The target is the preprotein translocase subunit SecB from Nitrospirota.

Target sequence: MDIIEKIKDIDCYLKSITASRPAIIPENSIKEVEIKRDVSHEFALPGDKSDHFSIEVTDRITFTPDEGPFQIEVIIGASIVLIEALSPGDITNLISTKKNILSLINQCLPHSSAIIAHITDKMGFSPMIFSSRIALREYEINNESRLSNR

Starting nanobody, numbered sequentially along the chain: QVQLVESGGGLVQAGGSLRLSCAASGNIYGINSMGWYRQTPGSQRELVATIEEGENGKAGNTNYVDSVKGRFTISGDNAKNTVYLQMSSLKPEDTAVYYCNLKLESDDADTYKMYWGQGTQVTVSS

Structure prediction before any mutation:
């Protein structure tokens, strides 16, 4: 079941930004560090039959194996309005597939990607530009580390 | 494979000048930024200055921590993958290990690579 066919409207909003320049870097830190995007999500489901539910998408920059010179986390909330009211169990079934979860996450990523680019630029770094969309095939090839369920 | 070669550190009297150099070698693709950080024992590593990759013949943007504005100048030579930090009007509080930093874009989606140099000591005597 494709969740897009069930959606009447989506309203995205910025829930929070956490950013800091100072990071604790050991004096003998490893020479090479990989910087990756880590995306996670959390649903808020209604307690009874409802025509709406919500998702929060957390988009953060991570460093491996050592900590980096900054920390950034952006949380985008989305209020999802369905074309018809569904039971909590039916909503859970809709969001039980990676395809449907990614469809909802990808509604949020354009917002968080833009914010991360702006904030990295203002923190004294070149803008770091991350994809506004994650494809299911790309997720399956490139490891779960870019997309995780809390 | 990527190496950063730093030079130009040393001992200098307050009010003096030093020029740091950092050359990046190896498989250098997609430079996002180069720059300098500094650290004293037991403290966090602090941004000093960065220079972004320029576009269309324009020099890239530069950024400085407030404490060095007007005294330090970062510049780059894109043909040599090299960044310089001209330090003038040096103060005892500028004493630190200075680290070169290189950030590269990656062909892998949503990934960057970041590199640190080994550090070069700058000591400013009063």
């Amino acid at each position: 079941m494709d969740i897009i066919e069930k959606i009447k409207d989506i309203d995205c909003y910025l829930k929070s930004i956490t950013a800091s320049r100072p990071a604790i870097i050991p004096e003998n830190s490893i020479k090479e560090v990989e910087i990756k995007r880590d995306v996670s999500h959390e649903f808020a489901l209604p307690g009874d039959k409802s025509d709406h539910f919500s998702i929060e998408v957390t988009d953060r920059i991570t460093f491996t194996p050592d900590e980096g010179p900054f920390q950034i986390e952006v949380i985008i909330g989305a209020s999802i309005v369905l074309i018809e009211a569904l039971s909590p169990g039916d909503i859970t079934n809709l969001i039980s597939t990676k395809k449907n979860i990614l469809s909802l996450i990808n509604q949020c990523l354009p917002h968080s990607s833009a914010i991360i680019a702006h904030i990295t630029d203002k923190m004294g770094f070149s803008p770091m530009i991350f994809s506004s969309r994650i494809a299911l095939r790309e997720y399956e090839i490139n490891n779960e580390s870019r997309l995780s369920n809390r | 494979q990527v190496q950063l070669v730093e030079s130009g550190g040393g001992l200098v009297q307050a009010g003096g000048s030093l020029r740091l150099s950092c050359a990046a070698s190896g498989n250098i693709y997609g430079i996002n930024s180069m720059g300098w950080y500094r650290q004293t024992p037991g403290s966090q590593r602090e941004l000093v200055a960065t220079i972004e990759e320029g576009e269309n013949g324009k020099a890239g943007n530069t950024n400085y921590v407030d404490s060095v504005k007007g005294r330090f100048t970062i510049s780059g030579d894109n043909a040599k993958n090299t960044v310089y930090l001209q330090m003038s009007s040096l103060k005892p509080e500028d004493t630190a290990v200075y680290y070169c930093n290189l950030k590269l874009e990656s062909d892998d989606a949503d990934t960057y690579k970041m590199y640190w140099g080994q550090g070069t000591q700058v000591t400013v005597s009063s």

All structures and changes in binding described here come from computation, and none has been measured.

The first variant, Tyr112Thr/Tyr115Thr, is predicted to impair binding severely. In the starting nanobody, Tyr112 of CDR3 lies against the target's Ile35, Met128 and Phe130 and hydrogen-bonds to the backbone of Ile35 and Ile129, while Tyr115 rests on the target's Glu32. With the threonines, no reliable complex emerges. Threonine is probably too short to cover the hydrophobic patch, although the two substitutions cannot be judged separately.

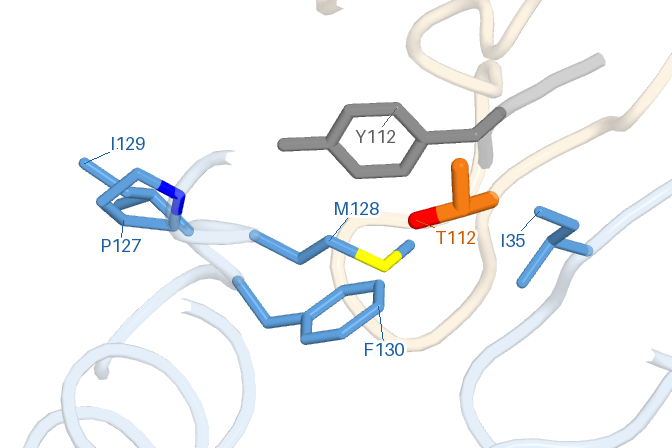
Tyr112Thr overlaid on the earlier pose near target Ile35, Met128 and Phe130, with the old side chain gray, the new one orange and the target's residues blue. The close-ups each come from a single predicted structure, whose polar contacts are dashed; some don't hold up in repeat predictions, and the text doesn't count them.

With Thr50Ser/Tyr112Asn, computed binding falls steeply. Thr50, in CDR2, had hydrogen-bonded to the backbone of the target's Gly124, but this variant cannot be placed on the target with confidence. Serine keeps a hydroxyl, whereas asparagine replaces an aromatic ring with a small polar group, so position 112 is the likelier cause.

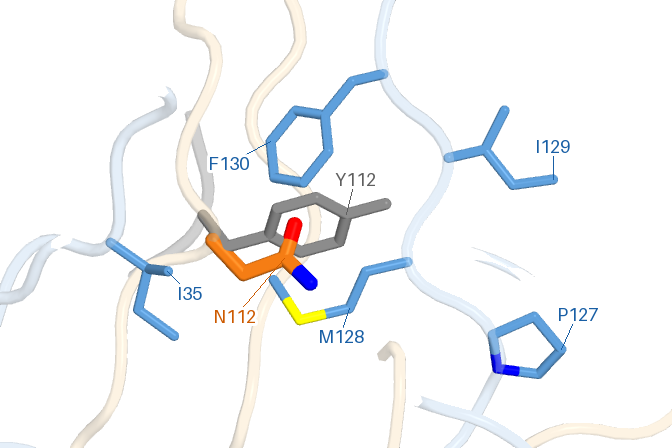
Tyr112Asn overlaid on the earlier pose beside target Ile35, Met128 and Phe130.

Glu53Ala leaves predicted binding essentially unchanged. This CDR2 glutamate only grazes the target's Ser126, and the alanine makes no lasting contact, so little is at stake. Elsewhere, the binder's Thr111 comes to rest on the target's Lys36. The starting sequence remains the best design so far.

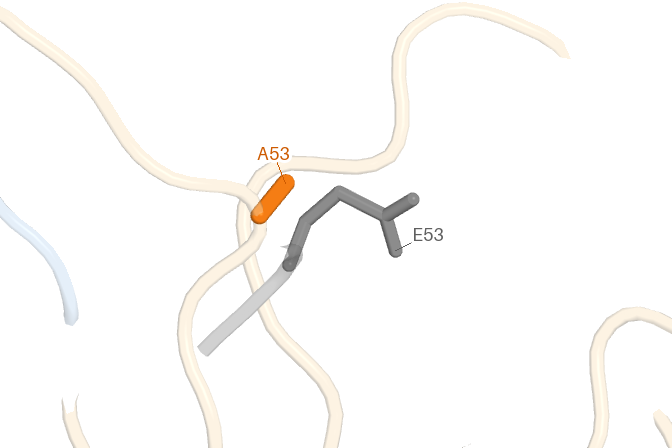
Glu53Ala, with no target residue near enough to draw.

Glu52Lys/Ala109Pro is predicted to improve binding greatly and becomes the best design so far. Glu52, in CDR2, had placed a negative charge near the target's Asp121. Lysine forms a salt bridge there, hydrogen-bonds to the backbone of the target's Asp121 and Phe125, and lies along Phe125 and Ser126. CDR3 position 109 makes only glancing contact as either alanine or proline. Turning repulsion into attraction is a plausible explanation, though proline may also help by stiffening the loop.

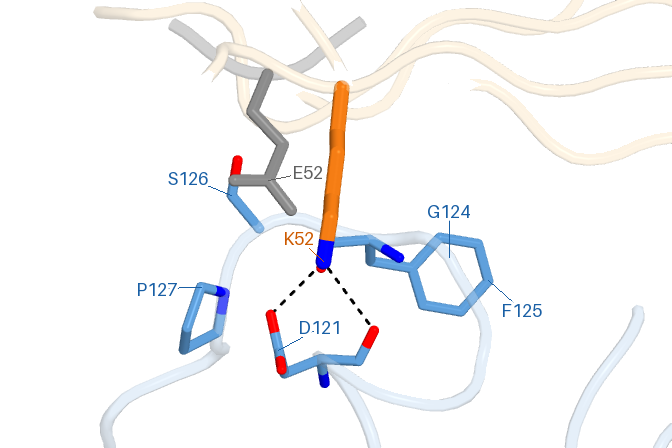
Glu52Lys beside target Asp121, Phe125 and Ser126.

Computed binding goes down sharply with Asn32His. In CDR1, Asn32 hydrogen-bonds to the target's Ser126 and fits against Ser126 and Met128. Histidine still touches Ser126 and bonds to the backbone of neighbouring Pro127, but the Ser126 hydrogen bonds are gone, as is the contact between binder Ser33 and target Phe125. The site seems to need the size and bonding geometry of the small amide.

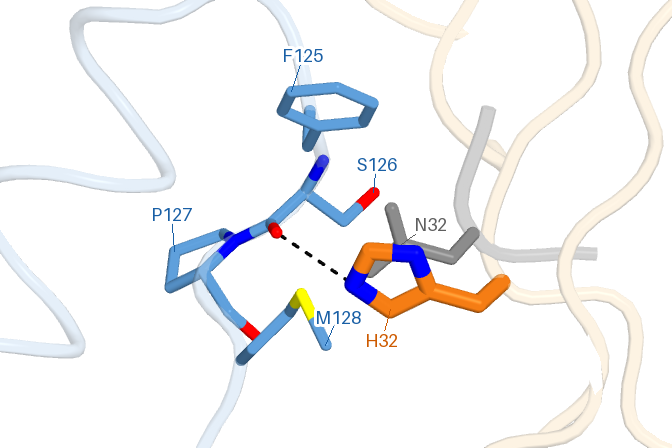
Asn32His near target Ser126, Pro127 and Met128.

Asn32Asp/Glu55Asp also brings a large predicted loss. Asp32 hardly reaches the target's Ser126 and the nanobody shifts, while CDR2 position 55 has no persistent contact before or after. Aspartate resembles asparagine in shape but lacks its side-chain hydrogen-bond donor, which may be what the target's backbone requires.

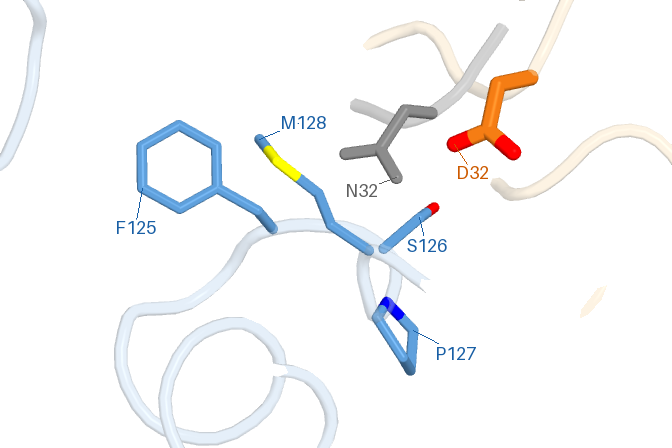
Asn32Asp near target Ser126, Pro127 and Met128.

Glu53Ala, now made alongside Lys52 and Pro109, is predicted to improve binding and is carried forward. Where glutamate brushed the target's Ser126, the backbone of Ala53 hydrogen-bonds to it. Framework Gln44 also gains a bond to the backbone of the target's Ala23. Since this substitution made no difference earlier, its value appears to depend on context, perhaps on how Lys52 seats the loop.

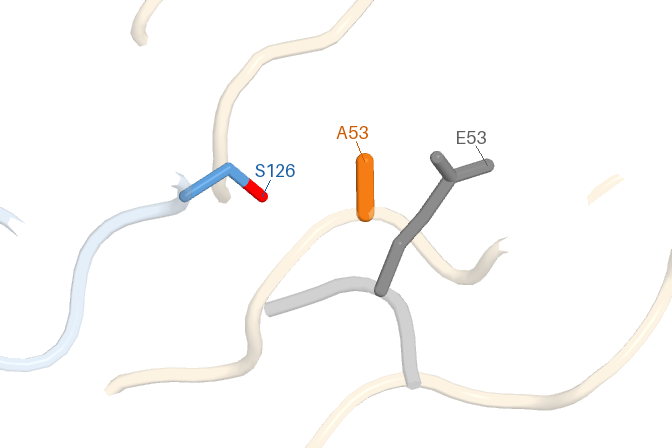
Glu53Ala beside target Ser126.

Glu55Ser has no clear effect on computed binding and is not retained. Neither side chain makes steady contact with the target. A hydrogen bond appears between binder Tyr115 and target Glu32, without evident benefit.

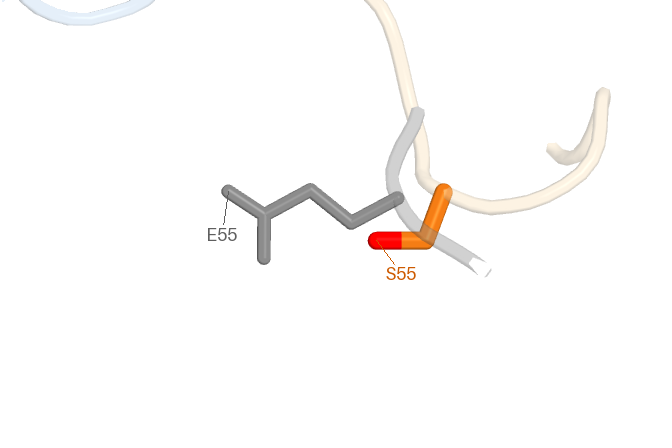
Glu55Ser, with no target residue within drawing range.

Pro109Arg is predicted to impair binding heavily. Proline only skims the target's Ile129, Phe130 and Ser131, yet the arginine variant has no dependable bound arrangement. Such light contacts do not explain the loss. Arginine may crowd the site or disturb the shape of CDR3.

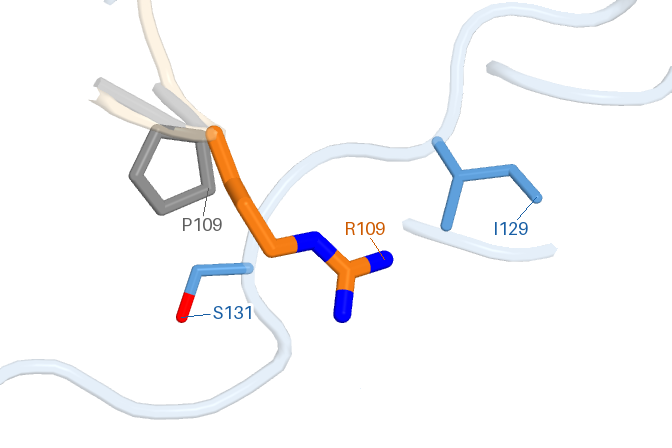
Pro109Arg near target Ile129 and Ser131.

Computed binding goes up with Gly54Asn/Lys103Ile/Leu104Glu/Asp108Glu, and this variant becomes the best design so far. In CDR3, Lys103 had lain against the target's Phe70 and Phe125, and isoleucine instead nestles among Ile35, Phe125 and Met128. The binder's new Asn54, Glu104 and Glu108 make no stable target contacts, while its framework Tyr37 gains a hydrogen bond to the target's Arg21. A nonpolar side chain should suit that hydrophobic cluster better than a charged one, but no variant isolates Ile103.

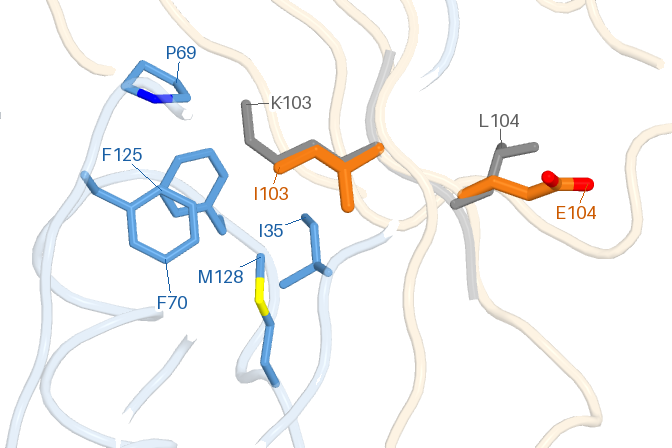
Lys103Ile and Leu104Glu, with target Ile35, Phe70, Phe125 and Met128.

Thr50Tyr/Ala53Asn/Ile103Leu/Asp110Asn is predicted to impair binding. Tyr50 trades the bond to the target's Gly124 for contact with Ser126 and Pro127, and Leu103 keeps only Met128 of its hydrophobic partners. In CDR3, Asn110 replaces a salt bridge to the target's Arg37 with hydrogen bonds to Arg37 and Glu138. The nanobody shifts, and its residues 32 and 53 both lose their hold on the target's Ser126. Any of these changes could contribute.

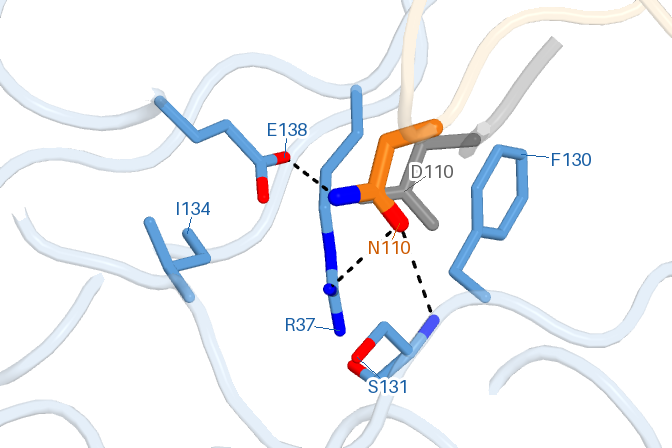
Asp110Asn among target Arg37, Phe130, Ser131 and Glu138.

Predicted binding holds steady with Tyr115Phe, which is not carried forward. Both rings rest on the target's Glu32, suggesting that the hydroxyl is dispensable.

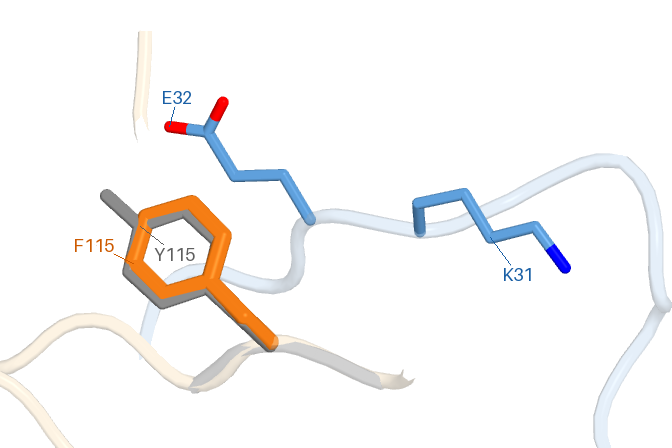
Tyr115Phe beside target Lys31 and Glu32.

For Ser33Tyr/Pro109Arg/Tyr112Ser/Tyr115Phe, computed binding drops dramatically. No trustworthy complex is obtained, so the new contacts are unknown. Ser33 had touched the target's Phe125, where tyrosine may be too bulky, and serine at 112 removes the ring that covered the target's Ile35, Met128 and Phe130. Arg109 was already damaging by itself and could account for the result, whereas Phe115 alone was neutral.

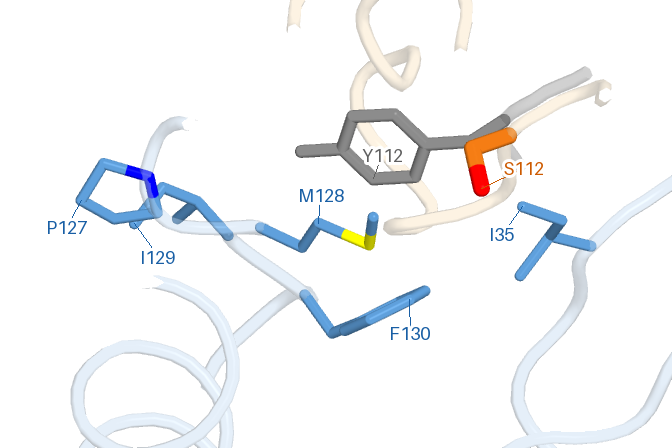
Tyr112Ser overlaid on the earlier pose near target Ile35, Met128 and Phe130.

Asp110Ser/Tyr115Asp is predicted to impair binding markedly. Ser110 keeps contact with the target's Phe130 and the backbone of Ser131, but loses the Arg37 salt bridge and the bond to the Ser131 side chain. Asp115 puts a negative charge beside the target's Glu32, where a ring used to lie. Lost attraction and added repulsion probably both contribute.

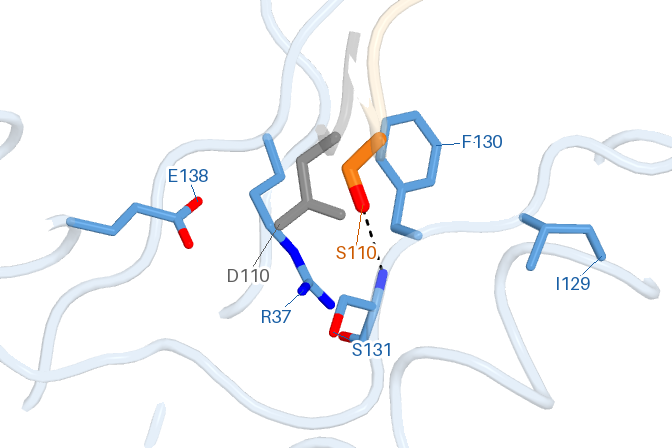
Asp110Ser near target Arg37, Phe130, Ser131 and Glu138.

Ile51Thr/Lys52Gln lowers computed binding. In CDR2, Ile51 had scarcely touched the target's Gly124, and threonine makes no regular contact. Gln52 still lies along the target's Phe125 and Ser126 and hydrogen-bonds to Asp121, but cannot form a salt bridge. This suggests that the lysine's charge matters, although an effect of Thr51 cannot be excluded.

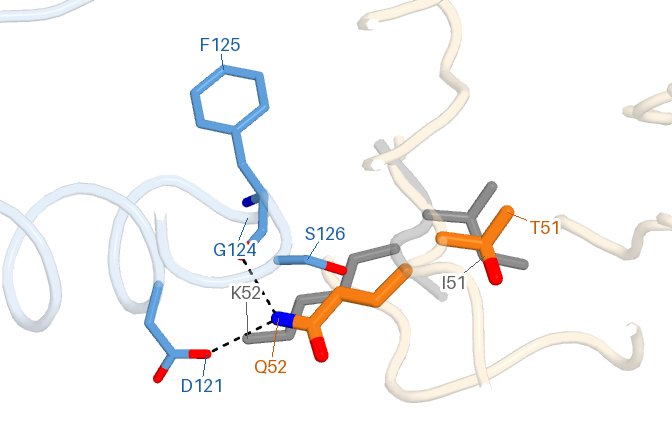
Lys52Gln and Ile51Thr, with target Asp121, Gly124, Phe125 and Ser126.

With Thr50Asp/Ile51Tyr/Lys52Arg/Asp110Ser, predicted binding goes down by a wide margin. The nanobody moves, and Arg52, despite its positive charge, engages the target's Ser126, Pro127 and Ile129 instead of Asp121. Asp50 bonds to the target's Ser126 in place of Gly124, and Tyr51 finds no steady partner. Ser110 bonds to the target's Glu138 and still touches Arg37, without the salt bridge. The binder's Asn32 also loses target Ser126. The new contacts evidently fail to make up for the old ones, though no single substitution can be blamed.

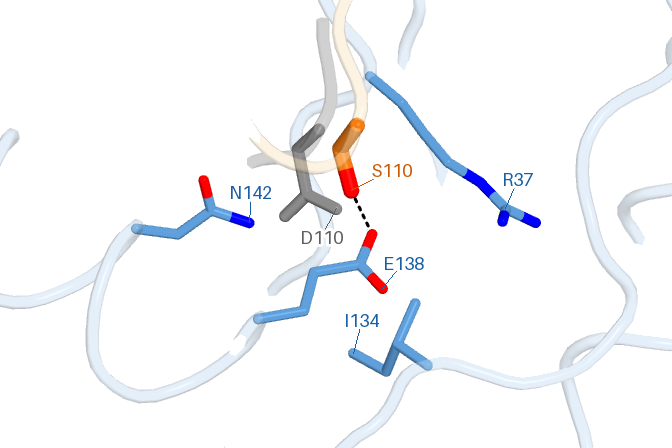
Asp110Ser near target Arg37 and Glu138, with the old binder overlaid on the new pose.

The best design overall carries Glu52Lys/Glu53Ala/Gly54Asn/Lys103Ile/Leu104Glu/Asp108Glu/Ala109Pro. It is predicted to bind far better than the starting nanobody, with a confidently modelled interface.

Final sequence: QVQLVESGGGLVQAGGSLRLSCAASGNIYGINSMGWYRQTPGSQRELVATIKANENGKAGNTNYVDSVKGRFTISGDNAKNTVYLQMSSLKPEDTAVYYCNLIEESDEPDTYKMYWGQGTQVTVSS

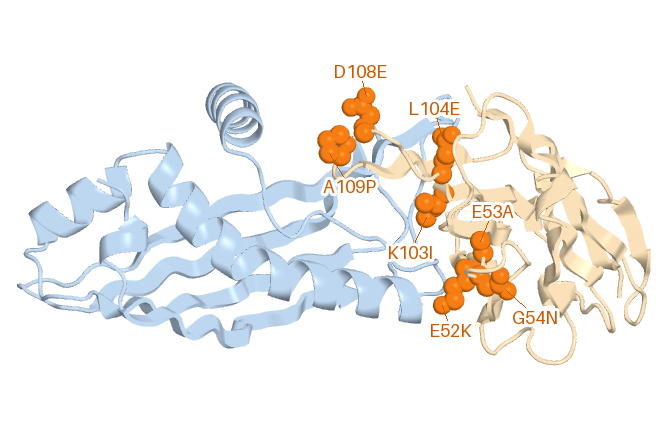
The whole final complex, with the target pale blue, the binder pale orange and the side chains that differ from the start as orange spheres.

The predictions favor a binder that holds both the target's strand from Glu32 to Arg37 and its stretch from Asp121 to Ser131. CDR3 pairs with the strand through the backbone of Tyr112 and Met114, and covers the target's Ile35, Phe125, Met128 and Phe130 with an aromatic ring at 112 and a branched nonpolar side chain at 103. The favored charges complement the target's, with binder Lys52 facing Asp121, Asp110 facing Arg37 and the unvaried Lys113 facing Glu32. Around the target's Gly124 and Ser126, the preferred binder residues are compact: Asn32, Thr50 and, alongside Lys52, Ala53. Binder position 115 accepts tyrosine or phenylalanine, and 55 tolerates serine.

The clearest things to avoid in the binder are histidine at 32 and arginine at 109. Evidence from combined substitutions also argues against small polar residues at 112, aspartate at 32, loss of the charge at 52 or 110, and acidic side chains next to the target's Asp121 or Glu32.